# Reading a minibinder interface on a STAS domain

The binder covers a surface where a short helix, a strand and nearby loops expose hydrophobic side chains, flanked by acidic residues and an arginine. The target is a STAS domain-containing protein from Polyangiaceae.

Target: MGLFGNLIVSVQGGLTDGQVEQLRDDVTGSIESRSPRGLIVDLSGVEILDSYLTRAIRDIALTARLMGVRTAVCGLRPAVAIALVEMDLEIPGVVTALNLERAVEMLAPSAEDDLMPPELTNEVTHEDPSS

Starting 94-residue minibinder: HELEEALRELRRALRRYERAKRRYEREKREALEEGYRFARATARYEAGLSSGDDFDEDDLLDALDEAFEAWNEFGKAYRRYQRRKRRYERLAAQ

This is the structural model for those sequences.
């Protein structure tokens, strides 16, 4: 479900490896078919982030960046942030926000409005497929 | 001649690798420290909500921003360290 042209992915804790793979496939497919303006990965439901899920999120973010889709991560708990550093895990090119509302604000198109017409970007995903 | 140039290149690669390793270690330590500061700010914010104290959400947002910035600098240092390590190892195998 999109919000203000963003594709929002809410990650639940306790996913099996197979569920993580399905999540990656579903999100990647949605990016390709909807061309969202931005991607928000909400980790507020995650207390423990293992290396498998982290790599899946990284793959999603890299795929999004290659398609011109900015990615924000929100709801990052301090224990998860510490664990990422301890495991030498990094996700290049994402921004972080306290929560979903802040993530939407950070991905808002005002910077794109200054640089190029928004209609030439990925904003169409939430308006087009119903026609 | 050719051997001396190869040894100079190997020594240069080793110095770059060692500098990148030291920076990575420093950035990792700093990122962990900022993560723990974020944890403390989160705990104070949550305690303020329970006790009714005025804990400013801006302080929590600042701690998050600092932890993210440190994590980003750590990631850059980690990638550079890995590149320099691979370069050195490649030359050392010759």
């Amino acid at each position: 479900m999109g919000l203000f042209g963003n594709l929002i992915v809410s990650v639940q804790g306790g996913l099996t490896d197979g569920q993580v793979e399905q999540l990656r496939d579903d999100v990647t497919g949605s990016i390709e078919s909807r061309s969202p303006r931005g991607l928000i990965v909400d980790l507020s439901g995650v207390e423990i982030l293992d290396s498998y899920l982290t790599r899946a999120i990284r793959d999603i973010a890299l795929t999004a960046r290659l398609m011109g889709v900015r990615t924000a991560v929100c709801g990052l708990r301090p224990a998860v942030a510490i664990a990422l550093v301890e495991m030498d895990l990094e996700i290049p090119g994402v921004v972080t926000a306290l929560n979903l509302e802040r993530a939407v604000e950070m991905l808002a198109p005002s910077a794109e409005d200054d640089l190029m017409p928004p209609e030439l970007t990925n904003e169409v995903t939430h308006e087009d497929p119903s026609s | 001649h050719e051997l001396e140039e190869a040894l100079r290149e190997l020594r240069r690669a080793l110095r770059r690798y060692e500098r990148a390793k030291r920076r990575y270690e420093r950035e990792k330590r700093e990122a962990l420290e900022e993560g723990y500061r974020f944890a403390r700010a989160t705990a104070r914010y949550e305690a303020g909500l329970s006790s009714g104290d005025d804990f400013d959400e801006d302080d929590l947002l600042d701690a998050l921003d600092e932890a993210f910035e440190a994590w980003n600098e750590f990631g850059k240092a980690y990638r550079r360290y890995q590149r320099r390590k691979r370069r050195y190892e490649r030359l050392a195998a010759q």

Structures and outcomes here are all computed, with no assay behind them. Each mutant is made from the best design so far, the incumbent, and compared with it. Changes always refer to the binder, whose helix 1 (including positions 14–42) and helix 2 (including 57–79) face the target.

## Y36Q, E57H, L60M

Problem: Should this mutant be predicted to bind worse than the starting design?

Solution: Yes, far worse. No reliable pose emerges. Originally, Y36 rests on target I82, L60 on target L98, and E57 pairs with target R102. Weakening hydrophobic cover and a charge pair together may be too much.

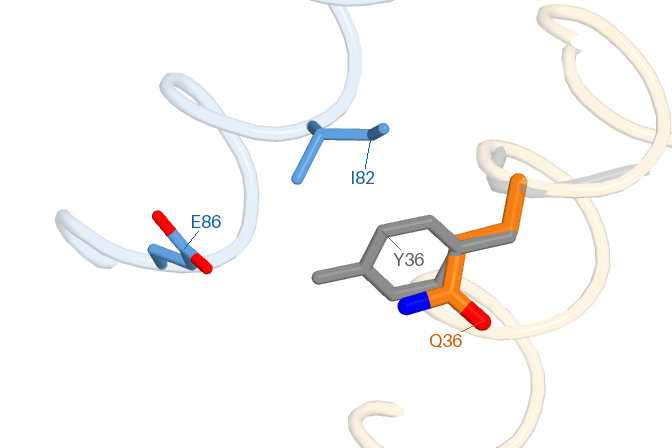
Y36Q overlaid on the starting pose near target I82 and E86, with old side chains gray, new ones orange and target residues blue. Dashes in these pictures mark polar contacts in a single prediction; the text goes by what most predictions agree on, which may be fewer bonds.

## L61E, Y78F

Problem: Do these changes improve predicted binding?

Solution: Yes, greatly, and both are carried forward. L61 only packed against target L98; E61 keeps that contact, hydrogen-bonds to its backbone and forms a salt bridge with target R102. Binder D58 now pairs with R102 too. F78 lies against target D88 as tyrosine did, so the acid is the likelier, though unisolated, cause.

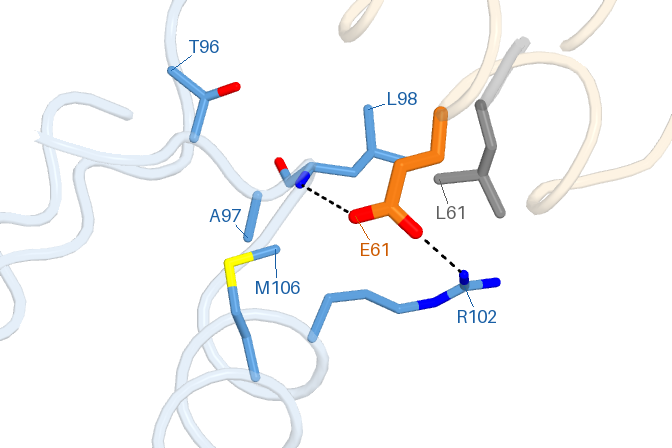
L61E beside target L98 and R102.

## L64N, W71V

Problem: Is this mutant modelled as tighter or looser than the incumbent?

Solution: Much looser. W71 spanned target L84, V85, E90 and I91 and hydrogen-bonded to the L89 backbone; valine merely grazes V85. N64 keeps target L98 but loses A97, and binder E57 loses its salt bridge. Binder F68 gains target L76 and A81, apparently too little compensation.

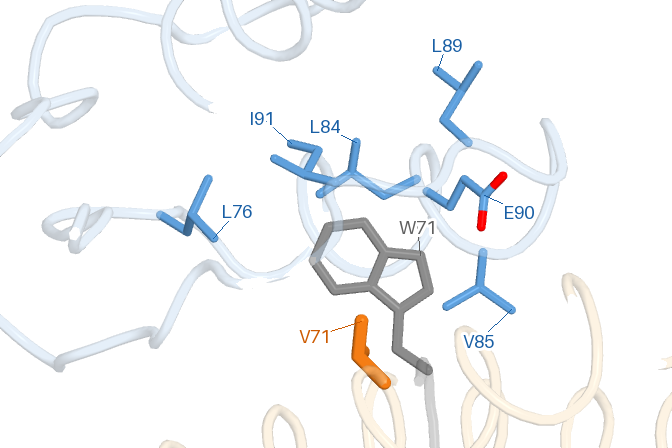
W71V among target L84, V85, L89 and I91.

## K28F, L64M, R79A

Problem: With only these differences, would predicted binding stay the same?

Solution: No, it falls steeply, leaving the placement uncertain. K28 and R79 formed salt bridges with target D88 and E90, which phenylalanine and alanine cannot do. Methionine's own effect beside target A97 and L98 is unknown.

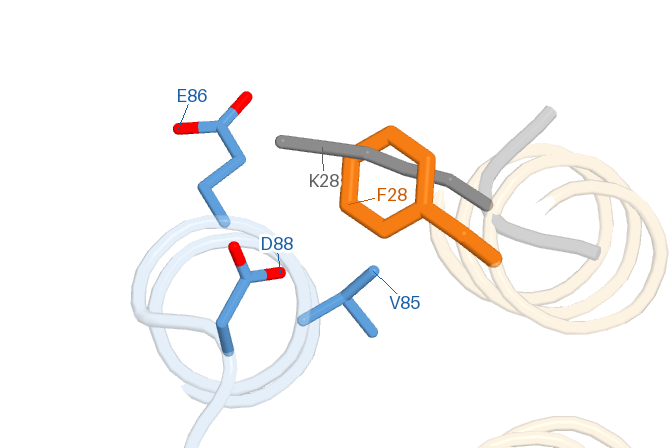
K28F near target V85, E86 and D88.

## Y36T, A39F, F74L

Problem: Should we expect weaker binding from this mutant?

Solution: Yes, much weaker. The model cannot settle on a complex. Y36 covered target I82, and F74 covered target V85 and D88. Both shrink, while a bulky ring at 39 may crowd target P78, where alanine fitted.

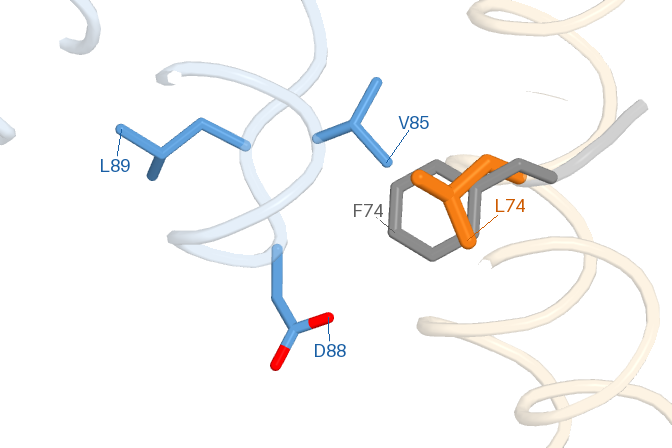
F74L overlaid on the incumbent's pose near target V85 and D88.

## G35Y, W71I

Problem: Does this pair make a better predicted binder?

Solution: No, a far worse one, lacking a dependable pose. G35 barely reached target I82, but tyrosine may not fit there. Isoleucine cannot supply tryptophan's hydrogen bond to target L89.

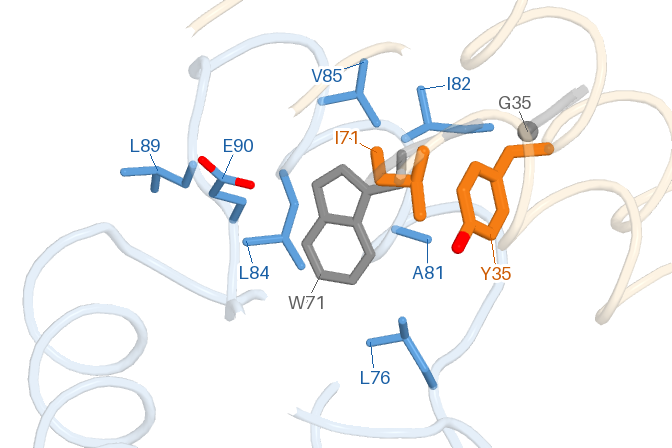
W71I and G35Y near target I82, L84 and L89.

## Y24K, K28N

Problem: Is the computed binding tighter or looser?

Solution: Far looser, with no trustworthy arrangement. Y24 hydrogen-bonded to target D88, while K28 paired with D88 and bonded to the target's E86 backbone. Moving the positive charge one turn along the helix seems no substitute.

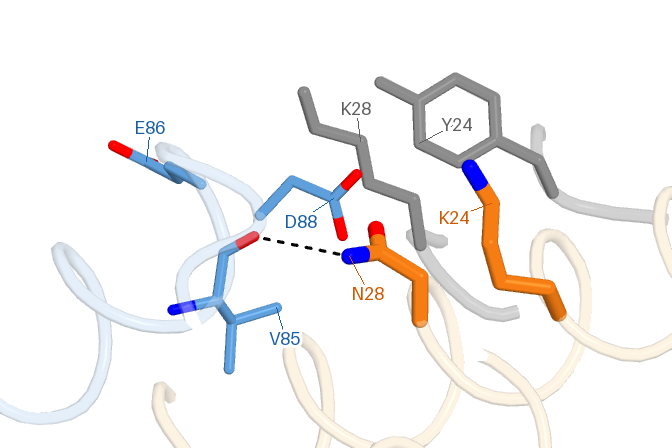
K28N and Y24K near target E86 and D88.

## L64E, F68E

Problem: Would predicted affinity hold steady after these changes?

Solution: No, it drops sharply, and docking becomes uncertain. L64 covered target A97 and L98; F68 covered target V94, V95 and T96. Burying two carboxylates against this largely nonpolar stretch is probably costly.

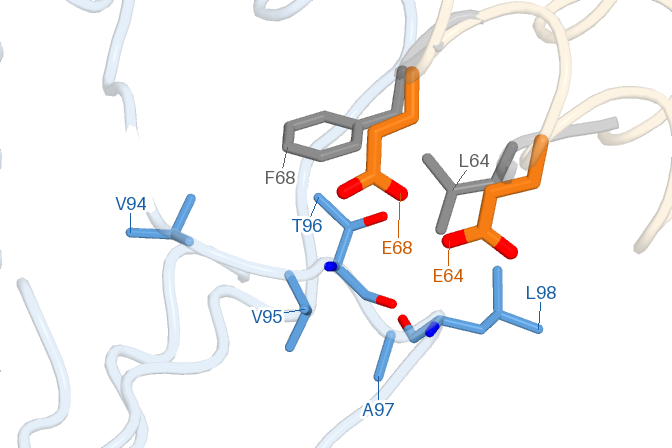
F68E and L64E overlaid on the incumbent's pose along target V94 to L98.

## F38I, E57K

Problem: Is this mutant expected to bind worse?

Solution: Yes, far worse. No convincing complex appears. Lysine puts positive charge where E57 paired with target R102, suggesting repulsion, and isoleucine removes the ring that rested on target P78.

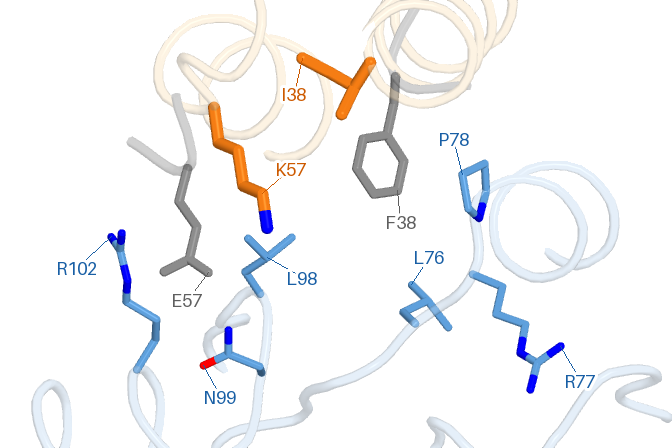
E57K and F38I overlaid on the incumbent's pose near target R102 and P78.

## E57K, E61M

Problem: Do these changes strengthen modelled binding?

Solution: No, they weaken it greatly, and the pose is unresolved. Both glutamates formed salt bridges with target R102. Reversing one charge and removing the other probably spoils the acidic cluster around that arginine.

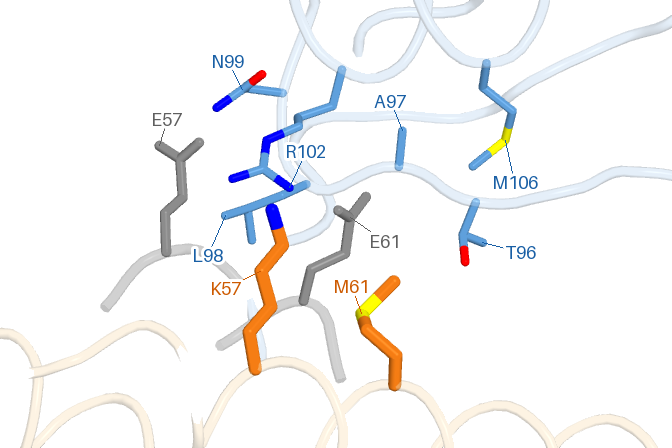
E61M and E57K overlaid on the incumbent's pose near target L98 and R102.

## L32S, E57D

Problem: Does the prediction come out tighter or looser?

Solution: Much looser, without a credible placement. Aspartate keeps the charge but may fall short of target L98 and R102. Serine also gives up leucine's hydrophobic cover of target V85, so either could be responsible.

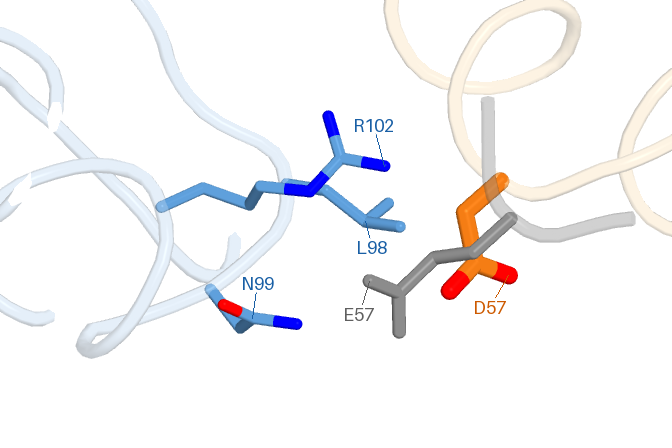
E57D near target L98 and R102.

## F38Y, D65F

Problem: Would these differences leave predicted binding unchanged?

Solution: No, it increases, and both join the incumbent. Y38 stays on target P78 and adds a hydrogen bond to the target's L76 backbone. D65 scarcely met target T96, whereas F65 packs against T96 and M106. Either addition could help.

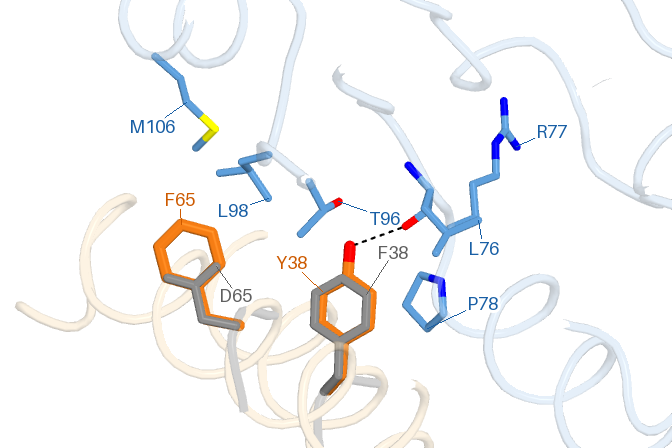
F38Y and D65F near target L76, P78, T96 and M106.

## E27K, W71Y

Problem: Should this mutant bind worse in the model?

Solution: Yes, far worse. Its position on the target is uncertain. Tyrosine is smaller than the tryptophan that filled the site around target L84 and I91. E27 had no steady target contact, so contacts cannot explain its part.

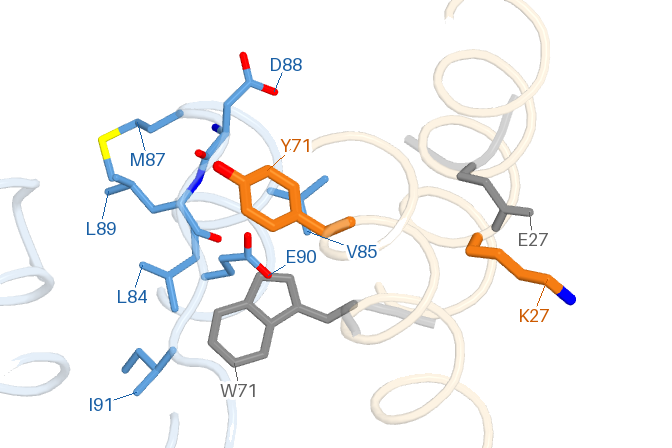
W71Y and E27K overlaid on the incumbent's pose near target L84, D88 and I91.

## L14K, A67Y, W71Y

Problem: Does this trio make a better predicted binder?

Solution: Yes, and all three are carried forward. Y71 packs on target L84 alone but hydrogen-bonds to the backbones of L89 and I91. Y67 touches target A81 and bonds to its backbone, where alanine made no steady contact. Position 14 stays off the interface. Since W71Y also appeared in the previous mutant, context matters: perhaps Y67 makes up for the smaller ring.

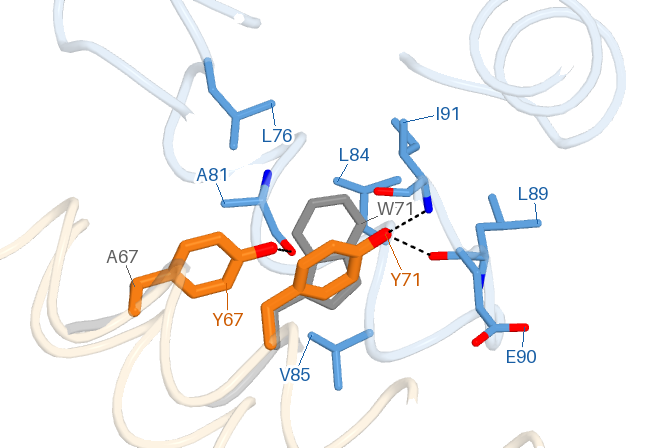
W71Y and A67Y near target A81, L84, L89 and I91.

## T42K, E61L

Problem: Is the expected binding tighter or looser than the incumbent's?

Solution: Far looser, with no firm pose. Leucine cannot make E61's polar bonds to target L98 and R102. Yet the starting design docked with leucine here, so replacing compact T42 against target P78 may also matter.

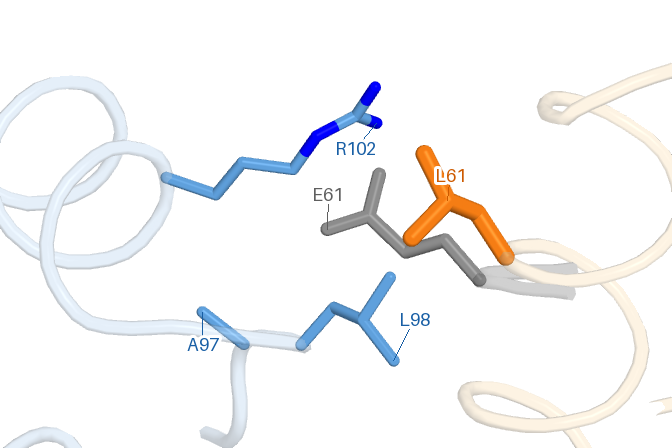
E61L overlaid on the incumbent's pose near target L98 and R102.

## E61T, F65L

Problem: Would computed binding remain the same?

Solution: Yes, about the same, so the incumbent stays. T61 loses the salt bridge and the contacts with target L98 but hydrogen-bonds to R102. L65 keeps target T96 and loses M106. A polar partner for R102 may suffice at 61.

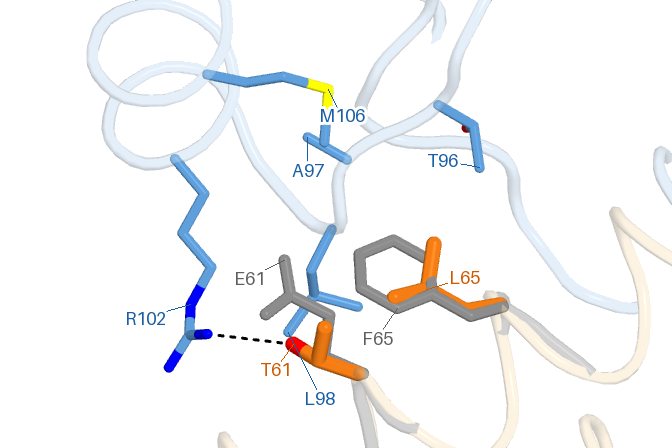
E61T and F65L near target T96, R102 and M106.

## F65L, F78Y

Problem: Should we expect this mutant to bind worse?

Solution: No, about equally, and the incumbent is retained. L65 again touches only target T96, while Y78 packs on target D88 and E90 as phenylalanine did. Neither the M106 contact nor the hydroxyl seems decisive.

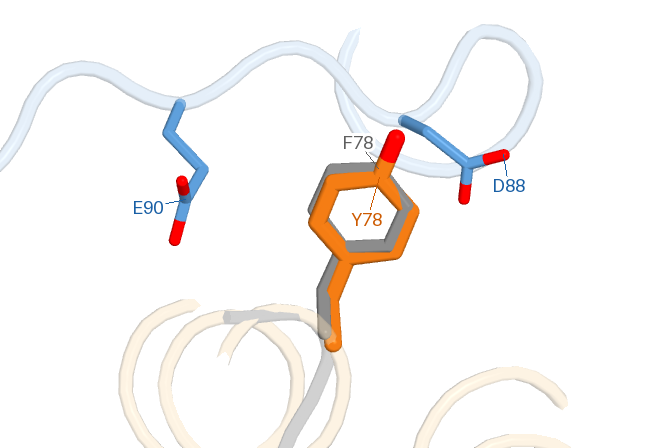
F78Y beside target D88 and E90.

## K28M, E57R, Y71V

Problem: Do these changes improve predicted affinity?

Solution: No, it is far worse, and no pose is secure. Methionine cannot form a salt bridge with target D88, arginine would face target R102, and valine cannot supply Y71's hydrogen bonds. Any of these could contribute.

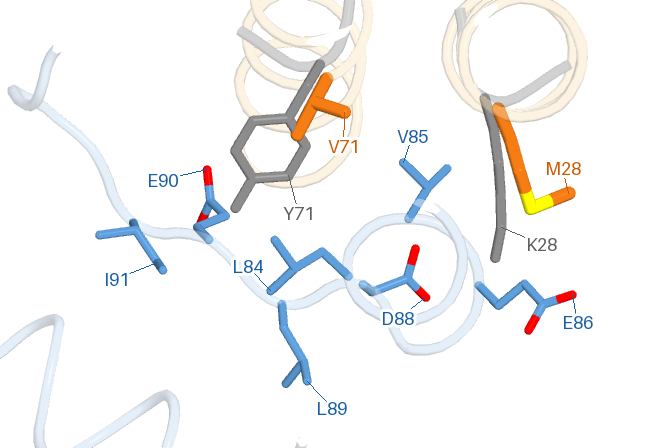
K28M and Y71V overlaid on the incumbent's pose near target D88, L89 and I91.

## What this target wants

The best design carries L14K, F38Y, L61E, D65F, A67Y, W71Y and Y78F. It has a confidently modelled interface and is predicted to bind far better than the start.

Final sequence: HELEEALRELRRAKRRYERAKRRYEREKREALEEGYRYARATARYEAGLSSGDDFDEDDLEDALFEYFEAYNEFGKAFRRYQRRKRRYERLAAQ

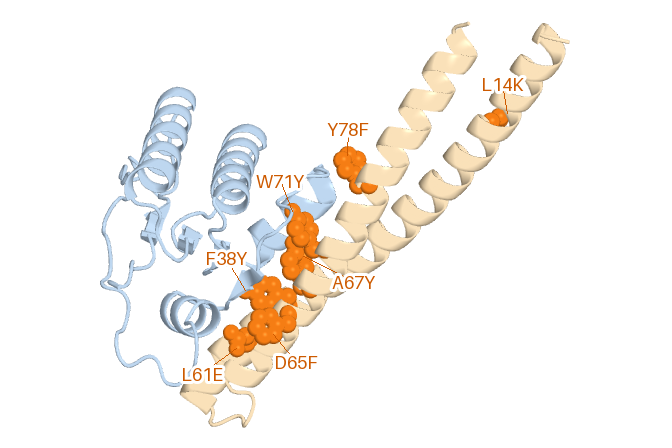
The final complex, with target pale blue, binder pale orange and changed side chains as orange spheres.

Because changes came in groups, individual preferences are inferences. The predictions favor matched charges at the edges: binder E57 and D58 facing target R102, supported by glutamate or threonine at 61, with binder K28 and Y24 at target D88 and binder R79 at target E90.

Between them, they favor hydrophobic cover from binder L32, Y36, L60, L64, F68 and F74, with compact A39 and T42 against target P78. Position 65 accepts phenylalanine or leucine, and 78 phenylalanine or tyrosine. Aromatics that hydrogen-bond to the target's backbone suit 38, 67 and 71, although tyrosine at 71 fares well only alongside Y67 and K14.

They argue against positive charge at 57, losing lysine at 28, acids at 64 and 68, and valine or isoleucine at 71.